Engineer: The target is a dodecin family protein from Natrialbaceae, and the binder is a 94-residue minibinder.
Target sequence: MTAVKVIRVMGTSEESWEDAAHEAFREASQSVDDISGIRVENWTANVEDDEIVQYKATTEITFPVEH
Starting binder sequence: SLLKLKGPIVITITIIDKGGRRFVGRLTLKNPNEISLEEAEKYAEAIAKAILSAIRKGELSEEAIKAEIEKELEERGLADKVESVSVKVEPLPQ

Analyst: Structures and binding effects alike are computed here: they are plausible estimates from a structure prediction model, and none has been measured.

Engineer: The first step is p.Thr12Tyr, in the binder's strand 2. What does it do against the starting design, our first parent sequence?

Analyst: Predicted binding is essentially unchanged, so the parent sequence stays as it is. Thr12 packs on the target's Asn42, and its backbone pairs with the backbone of the target's Trp43. The model finds no dependable placement for Tyr12, so the contacts don't explain why the larger aromatic side chain is tolerated.

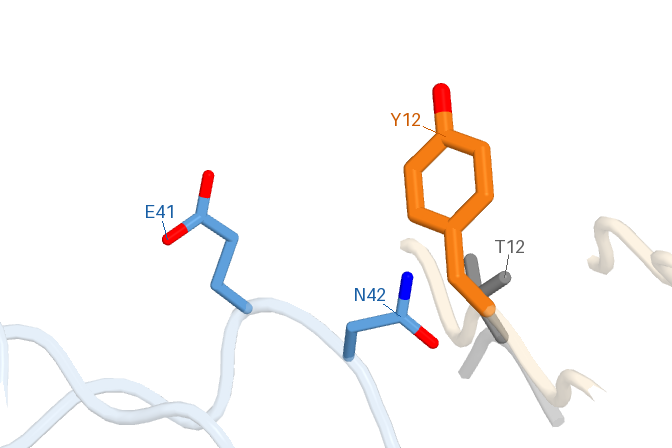
Close-up of p.Thr12Tyr, with the old side chain in gray, the new one in orange and the target's Glu41 and Asn42 in blue. Throughout, dashed lines are the polar contacts of just the one model drawn; the text counts only contacts that most of the models share.

Engineer: The next step combines p.Lys18Ser + p.Glu41Ala + p.Arg56Lys. Position 18 is in the loop after strand 2, and the other two are on helix 1. How does the set fare?

Analyst: It improves predicted binding and becomes the new parent sequence. Lys18 pairs through its backbone with the target's Val47, while Ser18 makes only light contact there. Glu41 hydrogen-bonds to the backbone of the target's Trp17 and Glu18 and packs on both, as well as on Trp43, but its negative charge sits close to that of Glu18. Ala41 gives up those bonds and grazes Glu18. At position 56, the slight contact of Arg with the target's Asp50 becomes firmer packing by Lys. Removing the clash of like charges at Glu18 may help, but the three substitutions come together, so none can be credited alone.

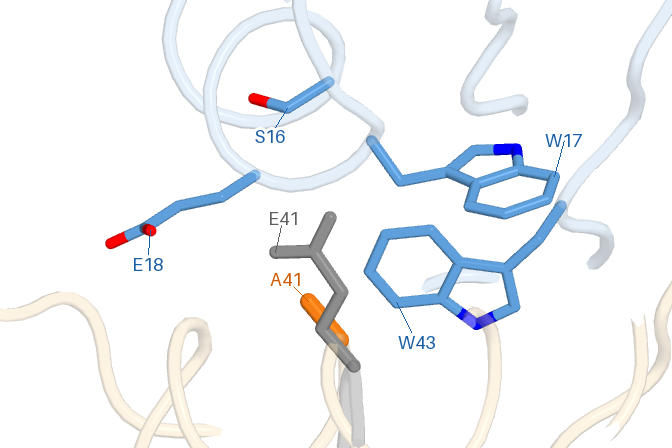
Close-up of p.Glu41Ala with the target's Ser16, Trp17, Glu18 and Trp43.

Engineer: Now p.Val10Thr + p.Ile15Val + p.Ala40Ile, the first two in strand 2 and the third on helix 1. What happens?

Analyst: Predicted binding is reduced, and the parent sequence is kept. All three original residues touch the target only lightly: Val10 at Val40, Ile15 at Trp17, Ala45 and Val47, and Ala40 at Trp43. None of the replacements settles into a reliable position. The contacts therefore don't show which substitution does the harm, or whether all of them contribute.

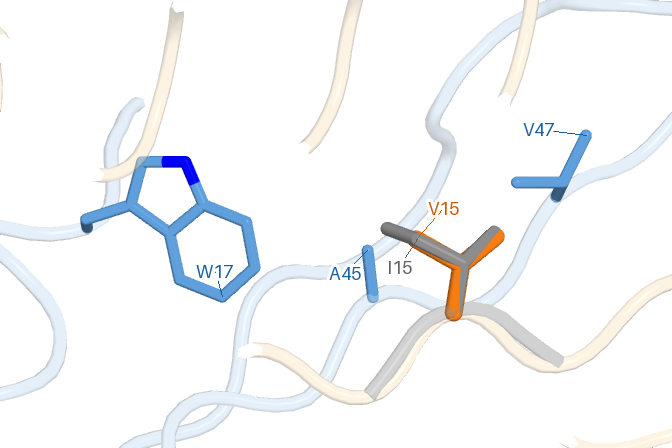
Close-up of p.Ile15Val with the target's Trp17, Ala45 and Val47.

Engineer: On helix 1, the step is p.Glu45His. What changes?

Analyst: Predicted binding is improved, and His45 is carried forward in the new parent sequence. Glu45 packs on the target's Trp17. His45 keeps that packing and adds a hydrogen bond to the target's Glu18. Elsewhere, the binder's Leu5 now packs on the target's Val40 and Trp43, and Lys6 pairs through its backbone with Ile38. A likely reason is that a negative side chain gives way to a ring that can both stack against an aromatic residue and hydrogen-bond to an acidic one.

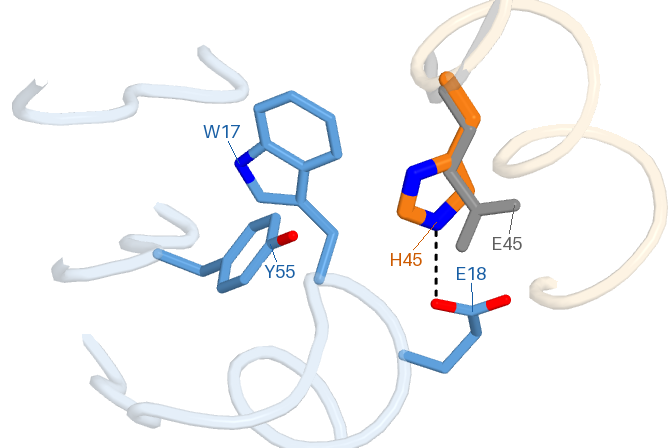
Close-up of p.Glu45His with the target's Trp17, Glu18 and Tyr55.

Engineer: Back in strand 2, p.Val10Phe. What is the effect?

Analyst: Predicted binding is greatly reduced, and the parent sequence stands. Val10 only brushes the target's Val40, and Phe10 has no lasting contact with the target at all. The neighboring strand suffers too: Leu5 loses its packing on the target's Trp43, and Lys6 loses both its backbone pairing with Ile38 and its side-chain hydrogen bond to the backbone of the target's Ser36. The added bulk of Phe probably disturbs how this edge of the binder sits.

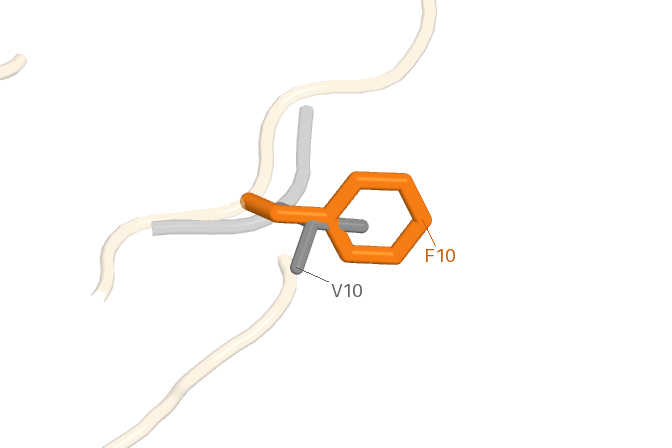
Close-up of p.Val10Phe, where no target residue is close enough to be drawn.

Engineer: Then p.Ile15Pro, in the middle of strand 2?

Analyst: This one also greatly reduces predicted binding, so Ile15 remains in the parent sequence. Ile15 lightly touches the target's Trp17, Ala45 and Val47, whereas Pro15 reaches only Val47. Ile13 loses its packing on Trp17, and Lys6 again loses its bonds to Ser36 and Ile38. New contacts do appear, with Leu2 packing on the target's Phe25 and Ser36 and Val10 pairing with Trp43, but they don't make up for it. Proline has no backbone NH to offer and fits poorly inside strands, which is the probable cause.

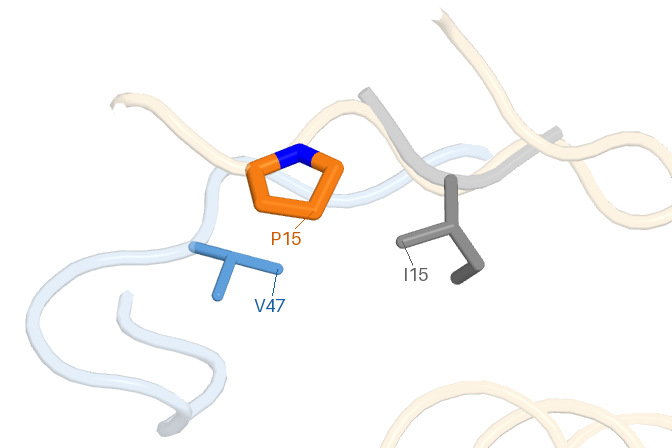
Close-up of p.Ile15Pro, with the old binder laid onto the new pose and the target's Val47 drawn.

Engineer: Position 45 again, this time p.His45Asn. Does a smaller polar side chain serve there?

Analyst: Not according to the model: predicted binding is greatly reduced, and His45 stays. His45 packs on the target's Trp17 and hydrogen-bonds to Glu18. Asn45 hydrogen-bonds to Trp17 instead, without the packing or the link to Glu18. Leu5 and Ile11 also lose their packing on Trp43. Asn is polar but has no ring, so it probably can't cover the tryptophan as His does.

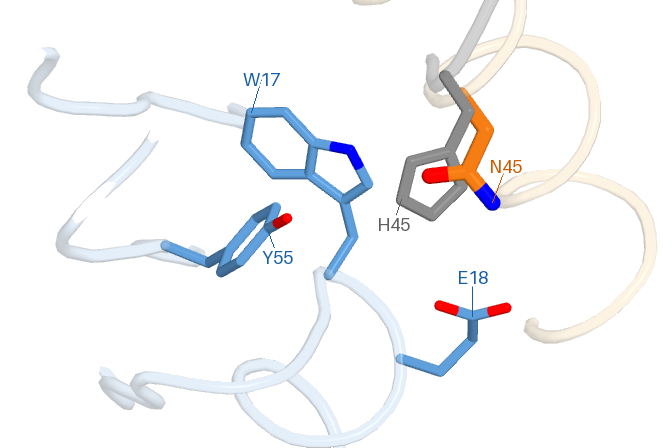
Close-up of p.His45Asn with the target's Trp17, Glu18 and Tyr55.

Engineer: What about p.Ile15Ala, which keeps position 15 nonpolar but trims it?

Analyst: Predicted binding is greatly reduced, and the parent sequence is retained. Ile15 has its light contacts with the target's Trp17, Ala45 and Val47, and Ala15 has no trustworthy placement. Lost hydrophobic bulk may be part of the reason, though such slight contacts don't fully account for so large a drop.

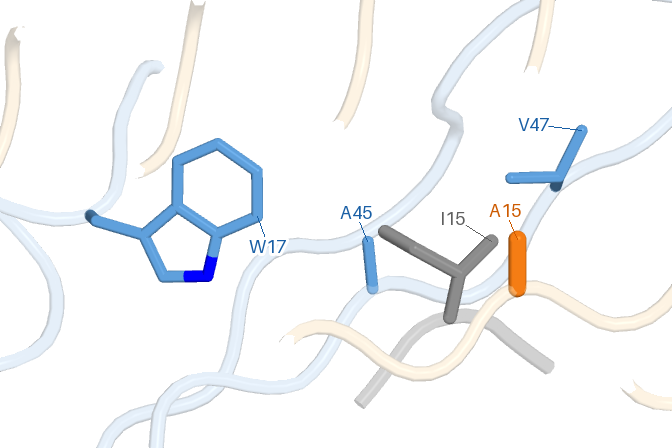
Close-up of p.Ile15Ala with the target's Trp17, Ala45 and Val47.

Engineer: The neighboring residue is next: p.Ile16Glu.

Analyst: Predicted binding is reduced, so Ile16 is kept. Ile16 packs on the target's Thr44 and pairs through its backbone with Ala45 and Val47. Glu16 merely skims Ala45 and Val47, and Ser18 loses its backbone pairing with Val47. The binder's Glu38 gains a hydrogen bond to the target's His22, which doesn't compensate. A charged side chain seems a poor substitute for a greasy one here.

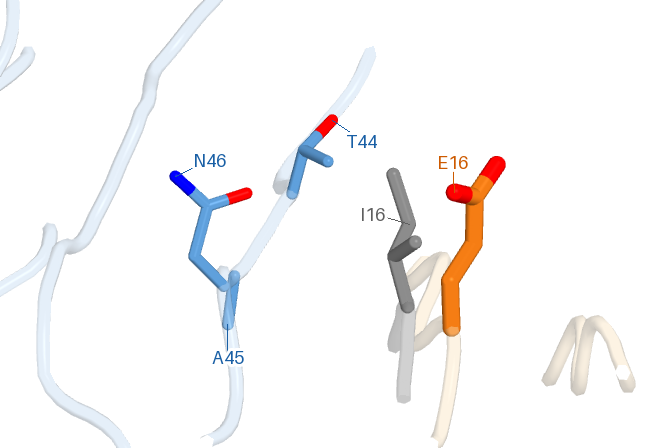
Close-up of p.Ile16Glu with the target's Thr44, Ala45 and Asn46.

Engineer: At the end of strand 2, the step is p.Asp17Ile. Does it matter?

Analyst: Predicted binding is about the same, and the parent sequence doesn't change. Asp17 grazes the target's Val47, while Ile17 packs on it properly, as one hydrophobic residue against another. Ser18 also gains packing on Glu48. Against that, Ile13 loses its packing on Trp17, and Lys6 its hydrogen bond to the backbone of Ser36. The local gain may simply be offset by those losses.

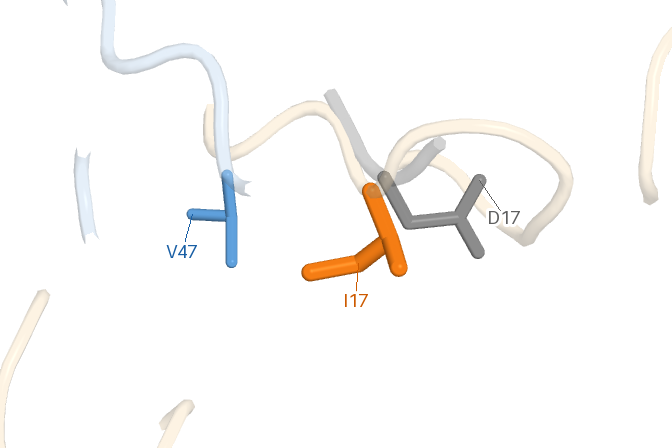
Close-up of p.Asp17Ile with the target's Val47.

Engineer: Next, p.Leu5Ala + p.Ile13Glu + p.Ile16Ser, one in strand 1 and two in strand 2. What is the outcome?

Analyst: Predicted binding is greatly reduced, and the parent sequence holds. Leu5 packs on the target's Val40 and Trp43, Ile13 on Trp17 and Trp43, and Ile16 on Thr44, with backbone pairing to Ala45 and Val47. None of the three new side chains is placed with confidence. Taking this much hydrophobic surface away at once is a reasonable explanation, but the step can't say how much each position contributes.

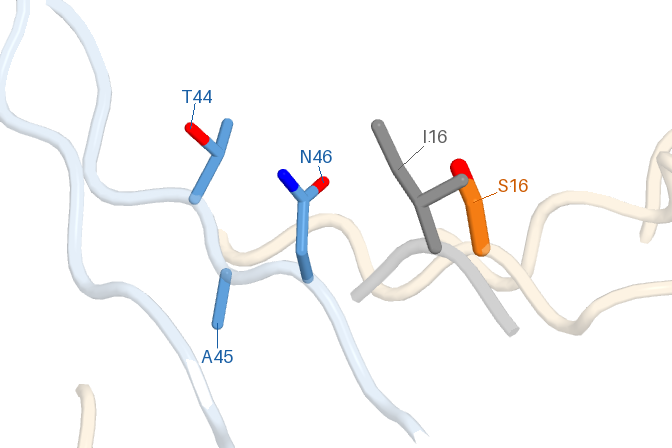
Close-up of p.Ile16Ser with the target's Thr44, Ala45 and Asn46.

Engineer: A subtler one in strand 2: p.Ile11Val.

Analyst: Predicted binding is reduced, and Ile11 is retained. Ile11 packs on the target's Trp43, but Val11 only just reaches it. Leu5 loses its packing on the same tryptophan, and Lys6 its bonds to Ser36 and Ile38. Val is one carbon shorter, which probably leaves Trp43 less well covered.

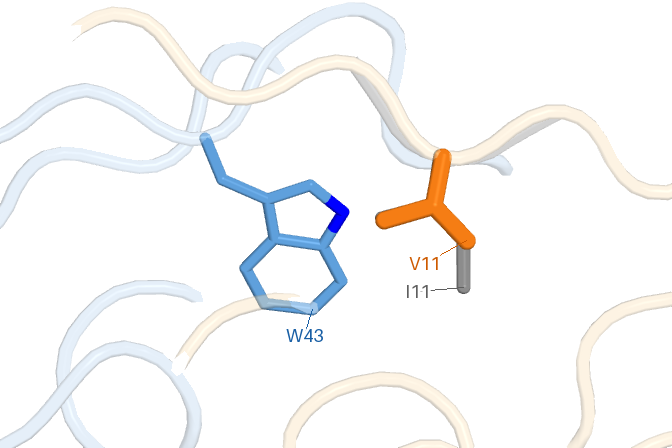
Close-up of p.Ile11Val with the target's Trp43.

Engineer: Then p.Thr12Tyr + p.Ile15Met + p.His45Trp together?

Analyst: The combination greatly reduces predicted binding, leaving the parent sequence in place. In the parent, Thr12 pairs through its backbone with the target's Trp43, Ile15 makes its light contacts, and His45 packs on Trp17 and bonds to Glu18. The model can't position any of the replacements reliably. Trp45 could not offer Glu18 the same polar partner as His, but the step doesn't isolate that substitution.

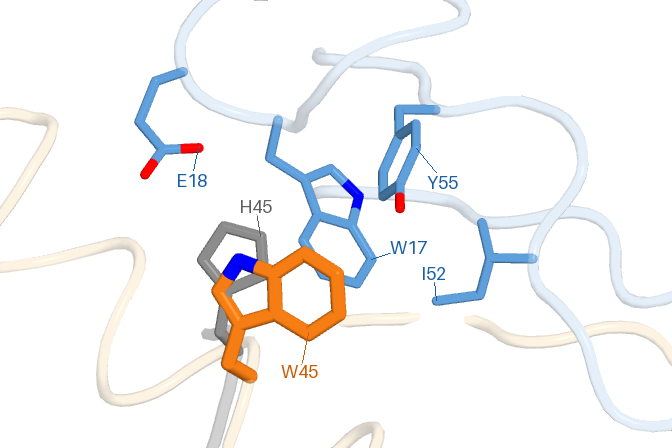
Close-up of p.His45Trp with the target's Trp17, Glu18, Ile52 and Tyr55.

Engineer: And p.Ile13Trp, in strand 2?

Analyst: Predicted binding is improved, and Trp13 enters the new parent sequence. The contacts don't explain it: Ile13 packs on the target's Trp17 and Trp43, whereas Trp13 only lightly touches Asn42 and Trp43. Ile16 also loses its packing on Thr44, and Lys6 its bond to Ser36. A large aromatic side chain is evidently acceptable to the model here, but the source of the gain is unclear.

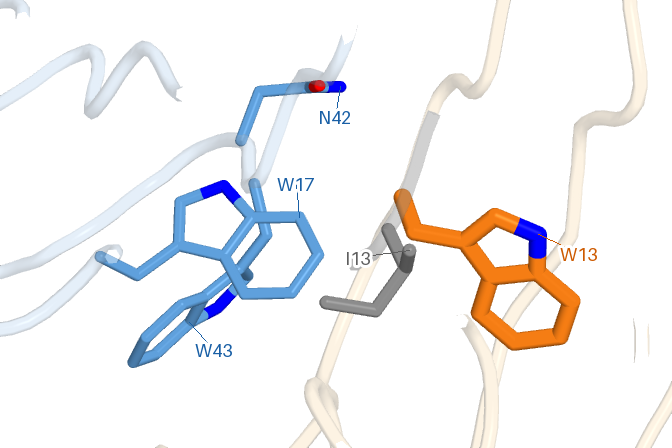
Close-up of p.Ile13Trp with the target's Trp17, Asn42 and Trp43.

Engineer: Now p.Leu5Gln + p.Arg26Ile + p.Ser36Thr, in strands 1, 3 and 4 of the binder.

Analyst: Predicted binding is greatly reduced, and the parent sequence is unaltered. Leu5 lightly touches the target's Ile38, while Gln5 packs on Arg39. Positions 26 and 36 have no steady target contact before or after. The binder's Leu37 moves its packing from Ala21 and Trp43 to Ile38, and Ile11 lets go of Trp43. Putting a polar side chain at position 5 may contribute, but the three substitutions can't be separated.

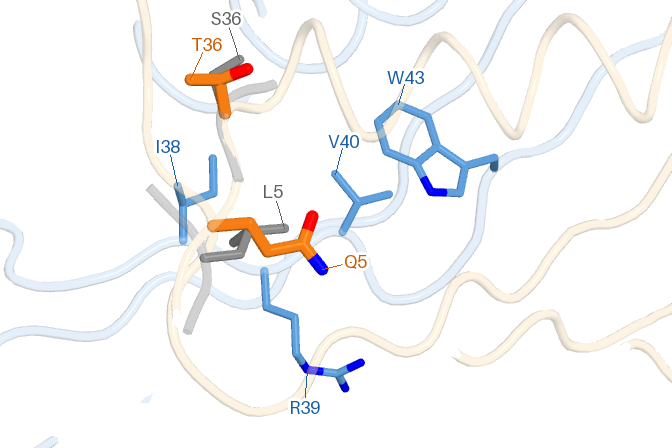
Close-up of p.Leu5Gln and p.Ser36Thr, with the old binder laid onto the new pose and the target's Ile38, Arg39, Val40 and Trp43 drawn.

Engineer: On helix 1, p.Ala41Gly. What does losing one methyl group do?

Analyst: Predicted binding is greatly reduced, so Ala41 remains. Ala41 packs on the target's Glu18 and Trp43, and Gly41 has no dependable pose. Besides losing that small contact, glycine makes helices more flexible, which may weaken the face that meets the target.

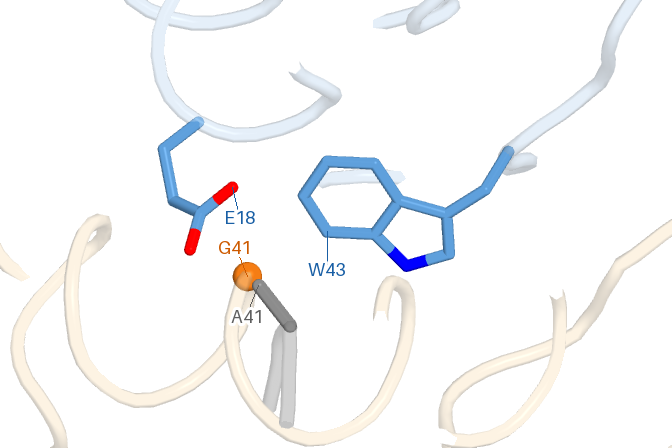
Close-up of p.Ala41Gly with the target's Glu18 and Trp43.

Engineer: Which sequence stands at the end?

Analyst: The parent sequence from p.Ile13Trp is the overall best, and its predicted binding is greatly improved over the starting design. It carries p.Ile13Trp + p.Lys18Ser + p.Glu41Ala + p.Glu45His + p.Arg56Lys.
Final binder sequence: SLLKLKGPIVITWTIIDSGGRRFVGRLTLKNPNEISLEEAAKYAHAIAKAILSAIKKGELSEEAIKAEIEKELEERGLADKVESVSVKVEPLPQ

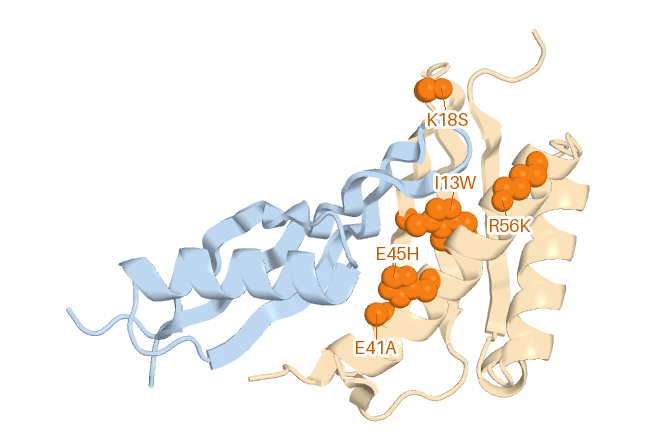
The whole final complex, with the target in pale blue, the binder in pale orange and the side chains that differ from the start as orange spheres.

Engineer: So what does this target want from a binder?

Analyst: The predictions favor a binder that covers two target tryptophans, Trp17 and Trp43, while a strand pairs along the target backbone from Trp43 to Val47. In the final model, Thr12, Thr14, Ile16 and Ser18 do that pairing. Position 11 wants a full-length hydrophobic side chain against Trp43, and even Val falls short. Position 16 favors Ile over a charged residue. Position 15 favors Ile over Pro or Ala, although its contacts are slight.

On helix 1, small residues suit the tryptophans: Ala40 packs on Trp43, Ala44 on both and Ala48 on Trp17. Position 41 favors Ala over Gly, and Ala arrives there in an improved set that also removes a negative charge near Glu18. Position 45 favors His, which pairs a ring for Trp17 with a hydrogen bond to Glu18; Glu and Asn each do less well. Further along, Leu52 packs on Val47 and Ile52, and Lys56 sits by the acidic Asp50, a sensible match of charges.

The things to avoid are proline within strand 2, Phe at position 10 and, more tentatively, polar residues at position 5, where every test came with other substitutions. Trp at position 13 is favored for reasons the contacts don't reveal. Positions 12 and 17 look more forgiving, since Tyr and Ile respectively, each tried alone, leave predicted binding about level.